A helical minibinder on the strands of a PilZ domain protein

The surface covered by this binder lay on a PilZ domain-containing protein from Bdellovibrionales. It consisted mostly of beta strands bearing aromatic and aliphatic side chains, together with a short loop.

Target sequence: MNKANSAFEDKGYFRRQYPRRAMKRKIGILCDGTYFVCESGEIGEGGMSIVTDYVLTEGHEVVVSFQVPGGDFVFLRGVVRSTQKKEGDHKVTHGLSFNQIAFSTKRQIRAFVSARTQSELN

Starting binder sequence, 87 residues: MSKMDKLIFDAIMIIYKLYKKGEKNFPEEVAKELRKLIKGKTKEQLDKLRKAALNLADSMHGNLKSEKEYKDLKKAIDDAFDEIERQ

All structures and outcomes here were computed from models of the interface, and none was measured.

At the start, the binder's first helix ran from the target's loop at Asp32 and Gly33, past Leu30 and Tyr35, to Phe73 and Phe75. Its third helix also lay against target Tyr35 and Phe73 and reached Gln67. Each trial mutated the best design so far, called the baseline, and was compared with it.

Trial 1 combined Ile8Val in the first helix with Ala52Leu in the third, and predicted affinity fell sharply. Ile8 had rested against target Leu30, Gly33 and Thr34, and Ala52 against Tyr35. The mutant could not be placed reliably on the target. Valine may have left a gap, or leucine may have crowded the tyrosine, but the effects could not be separated.

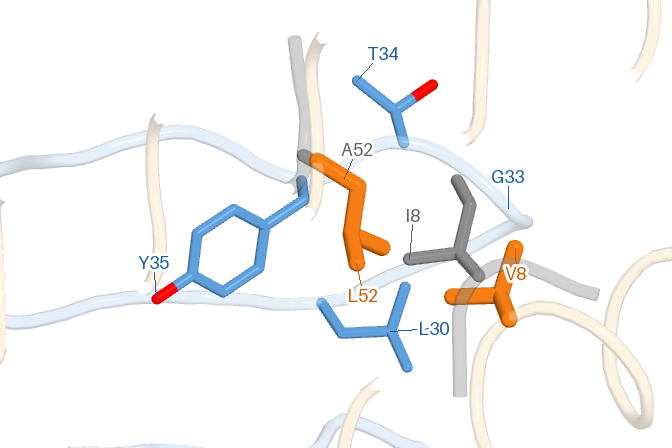
Ile8Val and Ala52Leu are shown with old side chains in gray, new ones in orange, and target Leu30, Gly33, Thr34 and Tyr35 in blue. Each close-up shows one of several predicted models, with close polar atoms joined by dashes; some don't hold up in repeat predictions, and the text doesn't count them.

In trial 2, Tyr16Leu in the first helix came out behind in the prediction. The tyrosine had lain against target Phe73 and Phe75, and with leucine the binding arrangement became uncertain. Contact between aromatic rings may have helped to steady this particular baseline.

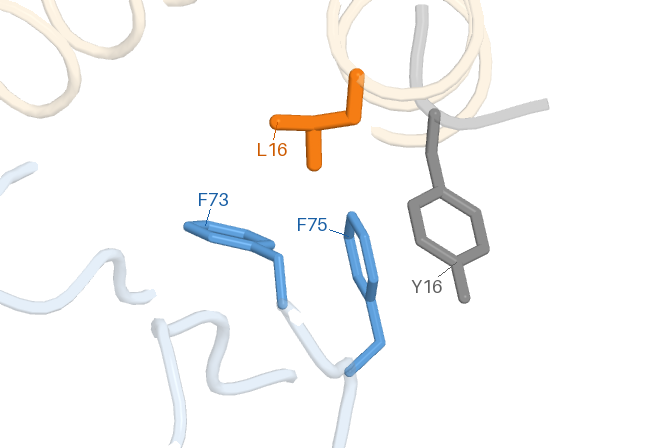
Tyr16Leu is shown with target Phe73 and Phe75.

Trial 3 paired Met1Lys with Phe9Trp and left predicted affinity essentially unchanged, so neither was kept. At the binder's tip, Met1 had only grazed the target, and lysine made no lasting contact. In the first helix, tryptophan retained Phe9's contact with target Leu30 but exchanged Val63 for Phe75, perhaps an even trade of nonpolar partners.

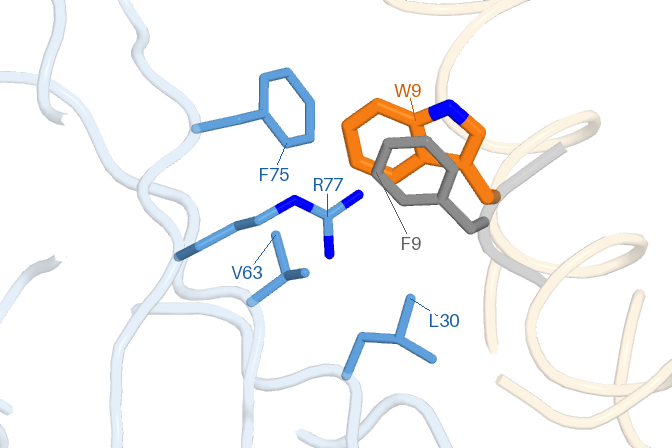
Phe9Trp appears beside target Leu30, Val63, Phe75 and Arg77.

With Ile12Leu in trial 4, predicted affinity rose greatly, and the mutation entered the baseline. Both side chains sat in the first helix against target Tyr35 and Phe75, while binder Leu56 now reached Phe75 as well. Leucine branches farther from the backbone than isoleucine and generally suits helices better, so it may have settled more comfortably against the rings without adding bulk.

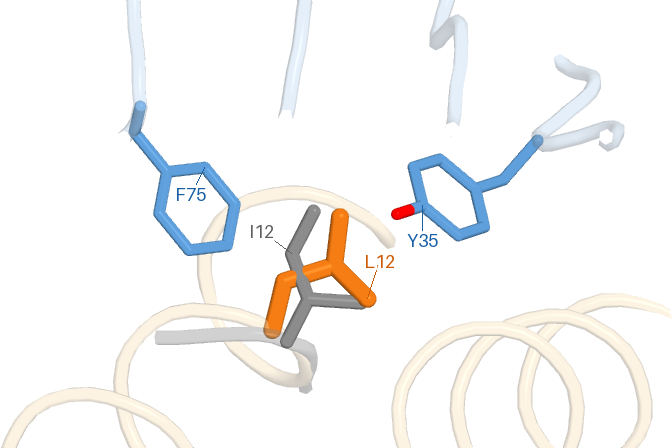
Ile12Leu is drawn with target Tyr35 and Phe75.

Trial 5 introduced Asp5Glu and Tyr16Glu into the first helix and came out far behind in the prediction. Glu5 preserved the aspartate's hydrogen bonds to the backbone of target Asp32 and Gly33, stayed near the negative charge of Asp32, and pressed additionally against Leu30 and Gly33. Glu16 still met target Phe75 but lost Phe73, including a backbone hydrogen bond that tyrosine made in this baseline. Binder Met4 and Ile8 also parted from Gly33, suggesting a disturbed fit at the loop, though either mutation could have contributed to the loss.

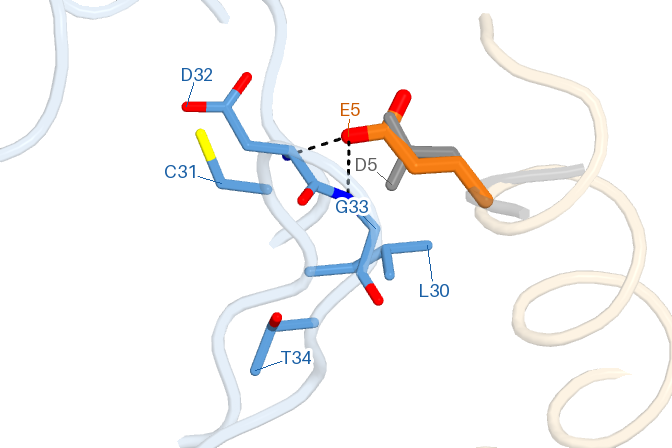
Asp5Glu is shown with the target stretch from Leu30 to Thr34.

Met13Leu and Asn55His, in trial 6, were predicted to diminish binding severely. Leucine loosened the first helix's contact with target Phe75. In the third helix, histidine lay against target Tyr35 and Val37 but lacked the asparagine's hydrogen bond to the Tyr35 backbone. Such bonds demand precise geometry, so this loss was a plausible cause, although it was not isolated.

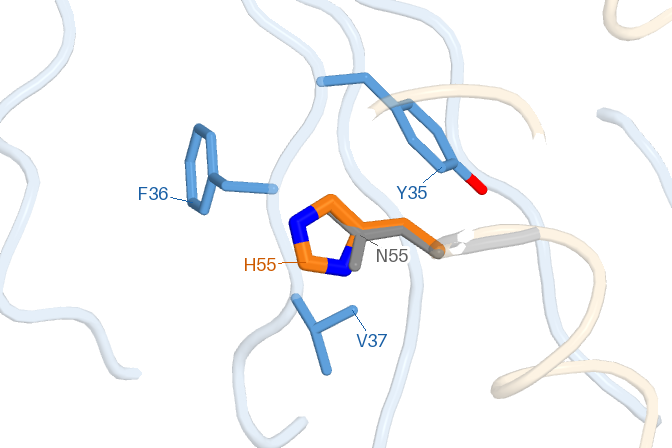
Asn55His appears with target Tyr35, Phe36 and Val37.

Trial 7 tested Lys20Asn in the first helix, and predicted affinity fell. Lysine had made only glancing contact with target Asp72, and asparagine had no consistent partner. Opposite charges attract even without close packing, so the shorter, neutral side chain may have forfeited an electrostatic benefit.

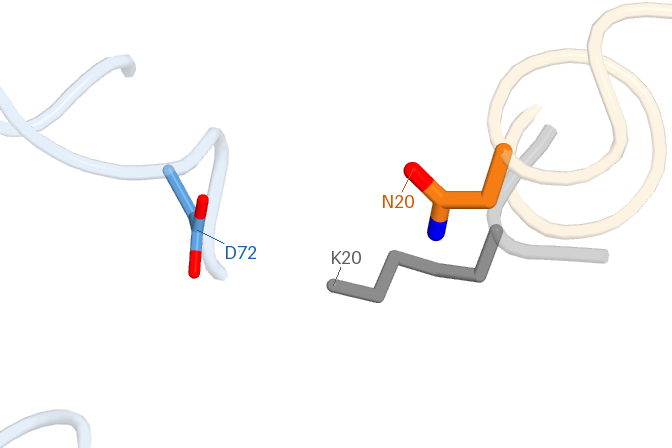
Lys20Asn is shown with target Asp72.

Trial 8 placed Lys48Val and Ala52Val in the third helix, with a steep drop in predicted affinity. Lys48 had skimmed target Gly33 and Ala52 had sat against Tyr35, but the mutant gave no dependable model of the complex. Crowding at the tyrosine was again possible, as was a cost from valine's poor suitability for helices.

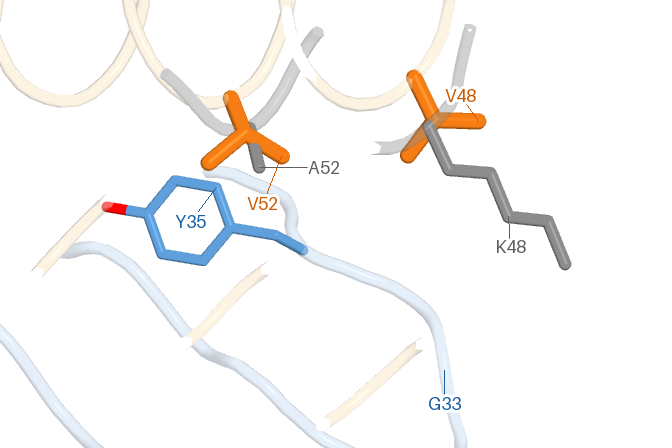
Ala52Val and Lys48Val are drawn with target Gly33 and Tyr35.

Tyr19Trp, in trial 9, finished level with the baseline in the prediction and was not adopted. This first-helix tyrosine had made no persistent contact, whereas the larger tryptophan reached target Phe73. An added contact at the rim of the interface thus brought no evident benefit.

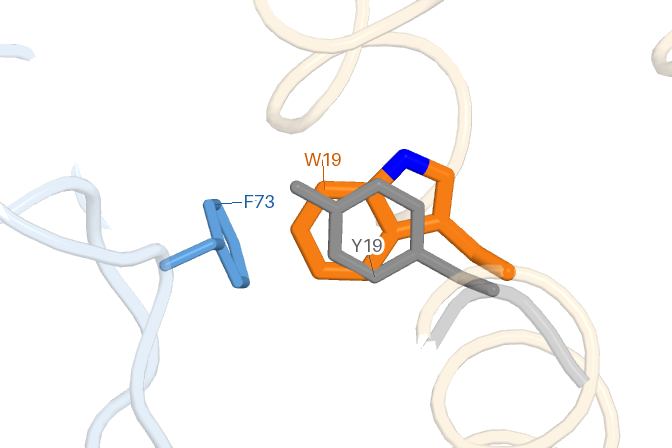
Tyr19Trp appears beside target Phe73.

Trial 10 joined Asp5Glu to Met60Gln, and predicted affinity fell heavily. Glu5 again kept its hydrogen bonds and leaned on target Leu30 and Gly33, while binder Met4 and Ile8 withdrew from Gly33. In the third helix, glutamine still touched target Phe73, but offered a polar amide where methionine had been nonpolar. The recurring change at the loop cast suspicion on Glu5, although it was never tested alone.

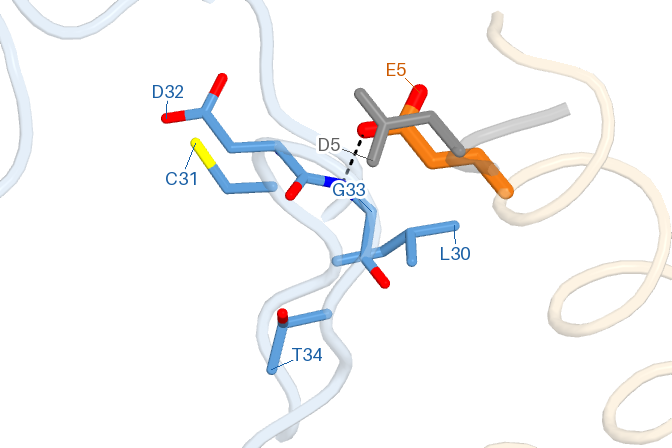
Asp5Glu is drawn with target Leu30, Cys31, Asp32, Gly33 and Thr34.

In trial 11, Leu56His in the third helix was predicted to diminish binding. Histidine kept the leucine's contacts with target Tyr35, Phe73 and Phe75 and added a hydrogen bond to Tyr35. That bond probably failed to repay the cost of taking a polar ring out of water and enclosing it among aromatic side chains.

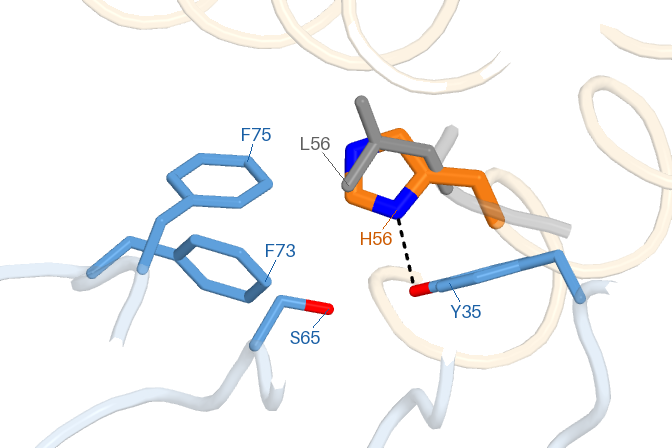
Leu56His is shown among target Tyr35, Ser65, Phe73 and Phe75.

Trial 12, Asp5Thr, came out behind in the prediction. Threonine touched target Leu30 and kept the hydrogen bond to the Gly33 backbone, but gave up the bond and contact with Asp32. Removing a negative charge from beside another might have been expected to help, yet the aspartate's fit to the loop apparently mattered more.

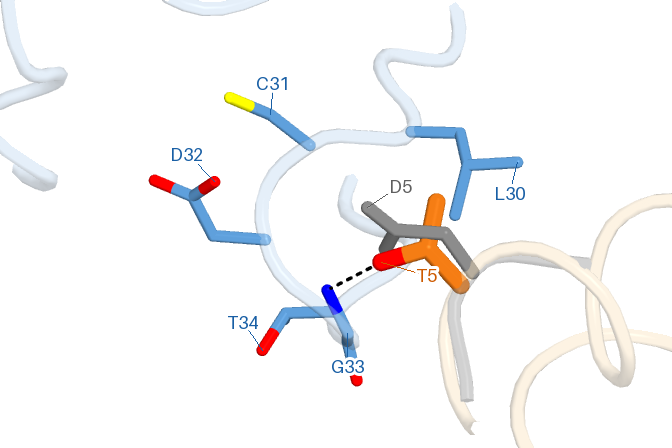
Asp5Thr appears with target residues Leu30 through Thr34.

Ala31Gly and Ser59Val, in trial 13, were predicted to boost binding greatly, and both joined Leu12 in the baseline. Position 31, in the second helix, had no regular target partner before or after. In the third helix, Ser59 had only brushed target Tyr35 and Phe73, whereas valine nestled against Ile27, Val37 and Phe73. Filling this nonpolar space was the likelier source of the gain, though the mutations were not separated. Some contacts lapsed elsewhere, including that of binder Phe9 with target Val63.

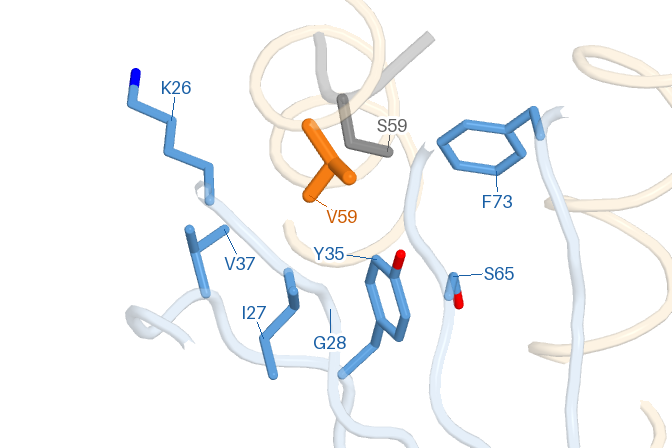
Ser59Val is shown with target residues including Ile27, Tyr35, Val37 and Phe73.

Trial 14 combined Tyr16Leu with Ala52Ser; predicted affinity held steady, and the baseline stood. Serine, still small, preserved the contact with target Tyr35. Leu16 kept target Phe75 but lost Phe73, whose backbone gained a hydrogen bond from binder Lys20. The contrast with trial 2 suggested that the improved interface depended less on Tyr16, although compensation by serine remained possible.

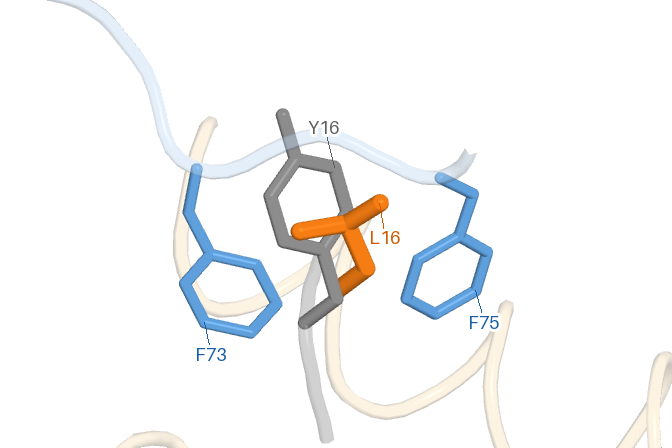
Tyr16Leu is drawn beside target Phe73 and Phe75.

With Val59Asp in trial 15, predicted affinity plunged. Aspartate formed a hydrogen bond to target Tyr35 and still met Phe73, but the contacts with Ile27 and Val37 disappeared, and binder Ala52 and Asn55 each lost some packing. A charged group was probably costly to bury in this nonpolar space.

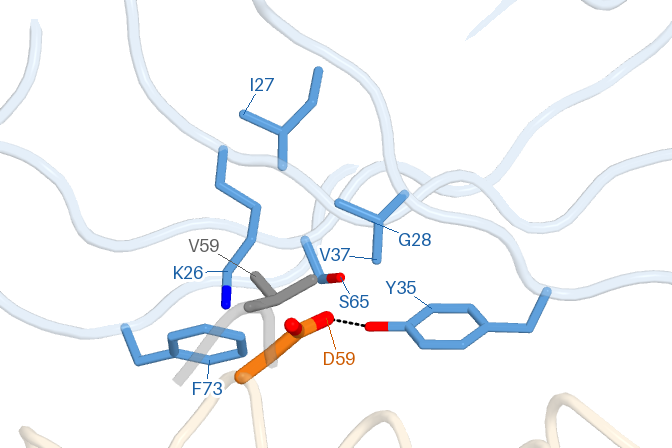
Val59Asp appears with target residues including Ile27, Tyr35, Val37 and Phe73.

Trial 16 brought together Ala11Leu and Tyr16Glu, which made no appreciable difference to predicted binding and were not retained. Neither residue at position 11, in the first helix, engaged the target consistently. Glu16 kept contact with target Phe75 and relinquished Phe73, again suggesting that this baseline could do without an aromatic ring there.

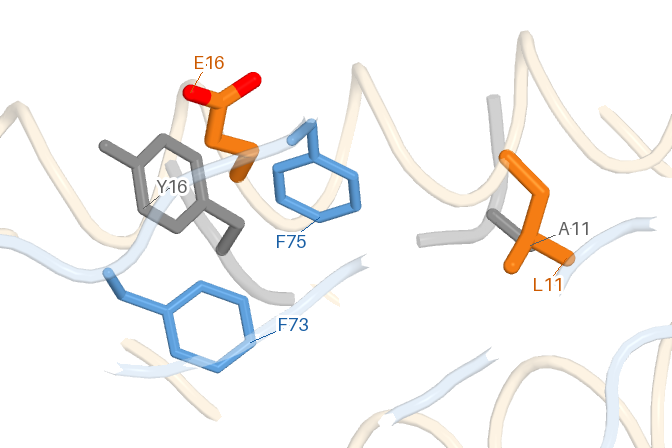
Tyr16Glu and Ala11Leu are shown with target Phe73 and Phe75.

The best design overall was that of trial 13, carrying Ile12Leu, Ala31Gly and Ser59Val. It came out far ahead of the start in the prediction, and its interface was modelled with confidence.

Final binder sequence: MSKMDKLIFDALMIIYKLYKKGEKNFPEEVGKELRKLIKGKTKEQLDKLRKAALNLADVMHGNLKSEKEYKDLKKAIDDAFDEIERQ

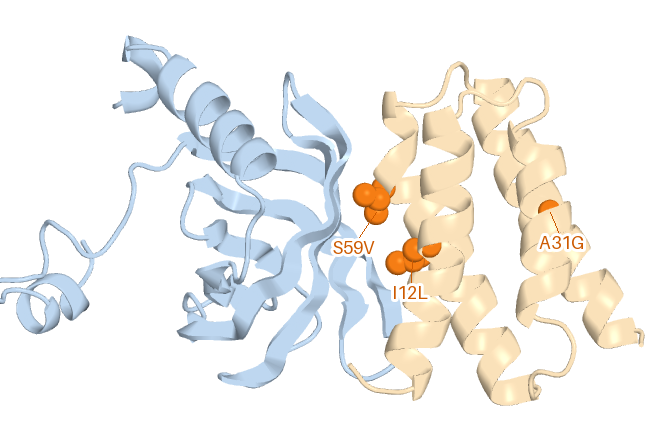
The whole final complex is shown with the target in pale blue, the binder in pale orange, and side chains that differ from the start as orange spheres.

Against this target, the predictions favored well-fitted nonpolar side chains around Tyr35, Phe73 and Phe75. On the binder, that meant leucine over isoleucine at position 12, leucine at 56, and valine at 59 reaching toward target Ile27 and Val37. Binder Ile8, Phe9, Met13 and Met60 extended this nonpolar face, though their separate contributions were not established. Around it, the favored designs kept Asp5 and Asn55 hydrogen-bonded to the target backbone, lysine at 20, and a small residue at 52. Tyr16 mattered in the starting design but appeared replaceable once the rest of the interface had improved.

The predictions argued against histidine at 56 and aspartate at 59, even though each added a hydrogen bond, and against threonine at 5 and asparagine at 20. Less certainly, because the evidence came from paired mutations, they also disfavored enlarging the side chains at 5, 52 and 55. Larger aromatic rings at 9 and 19 showed no advantage, suggesting that shape and nonpolar character at the center counted for more than extra bulk at the edges.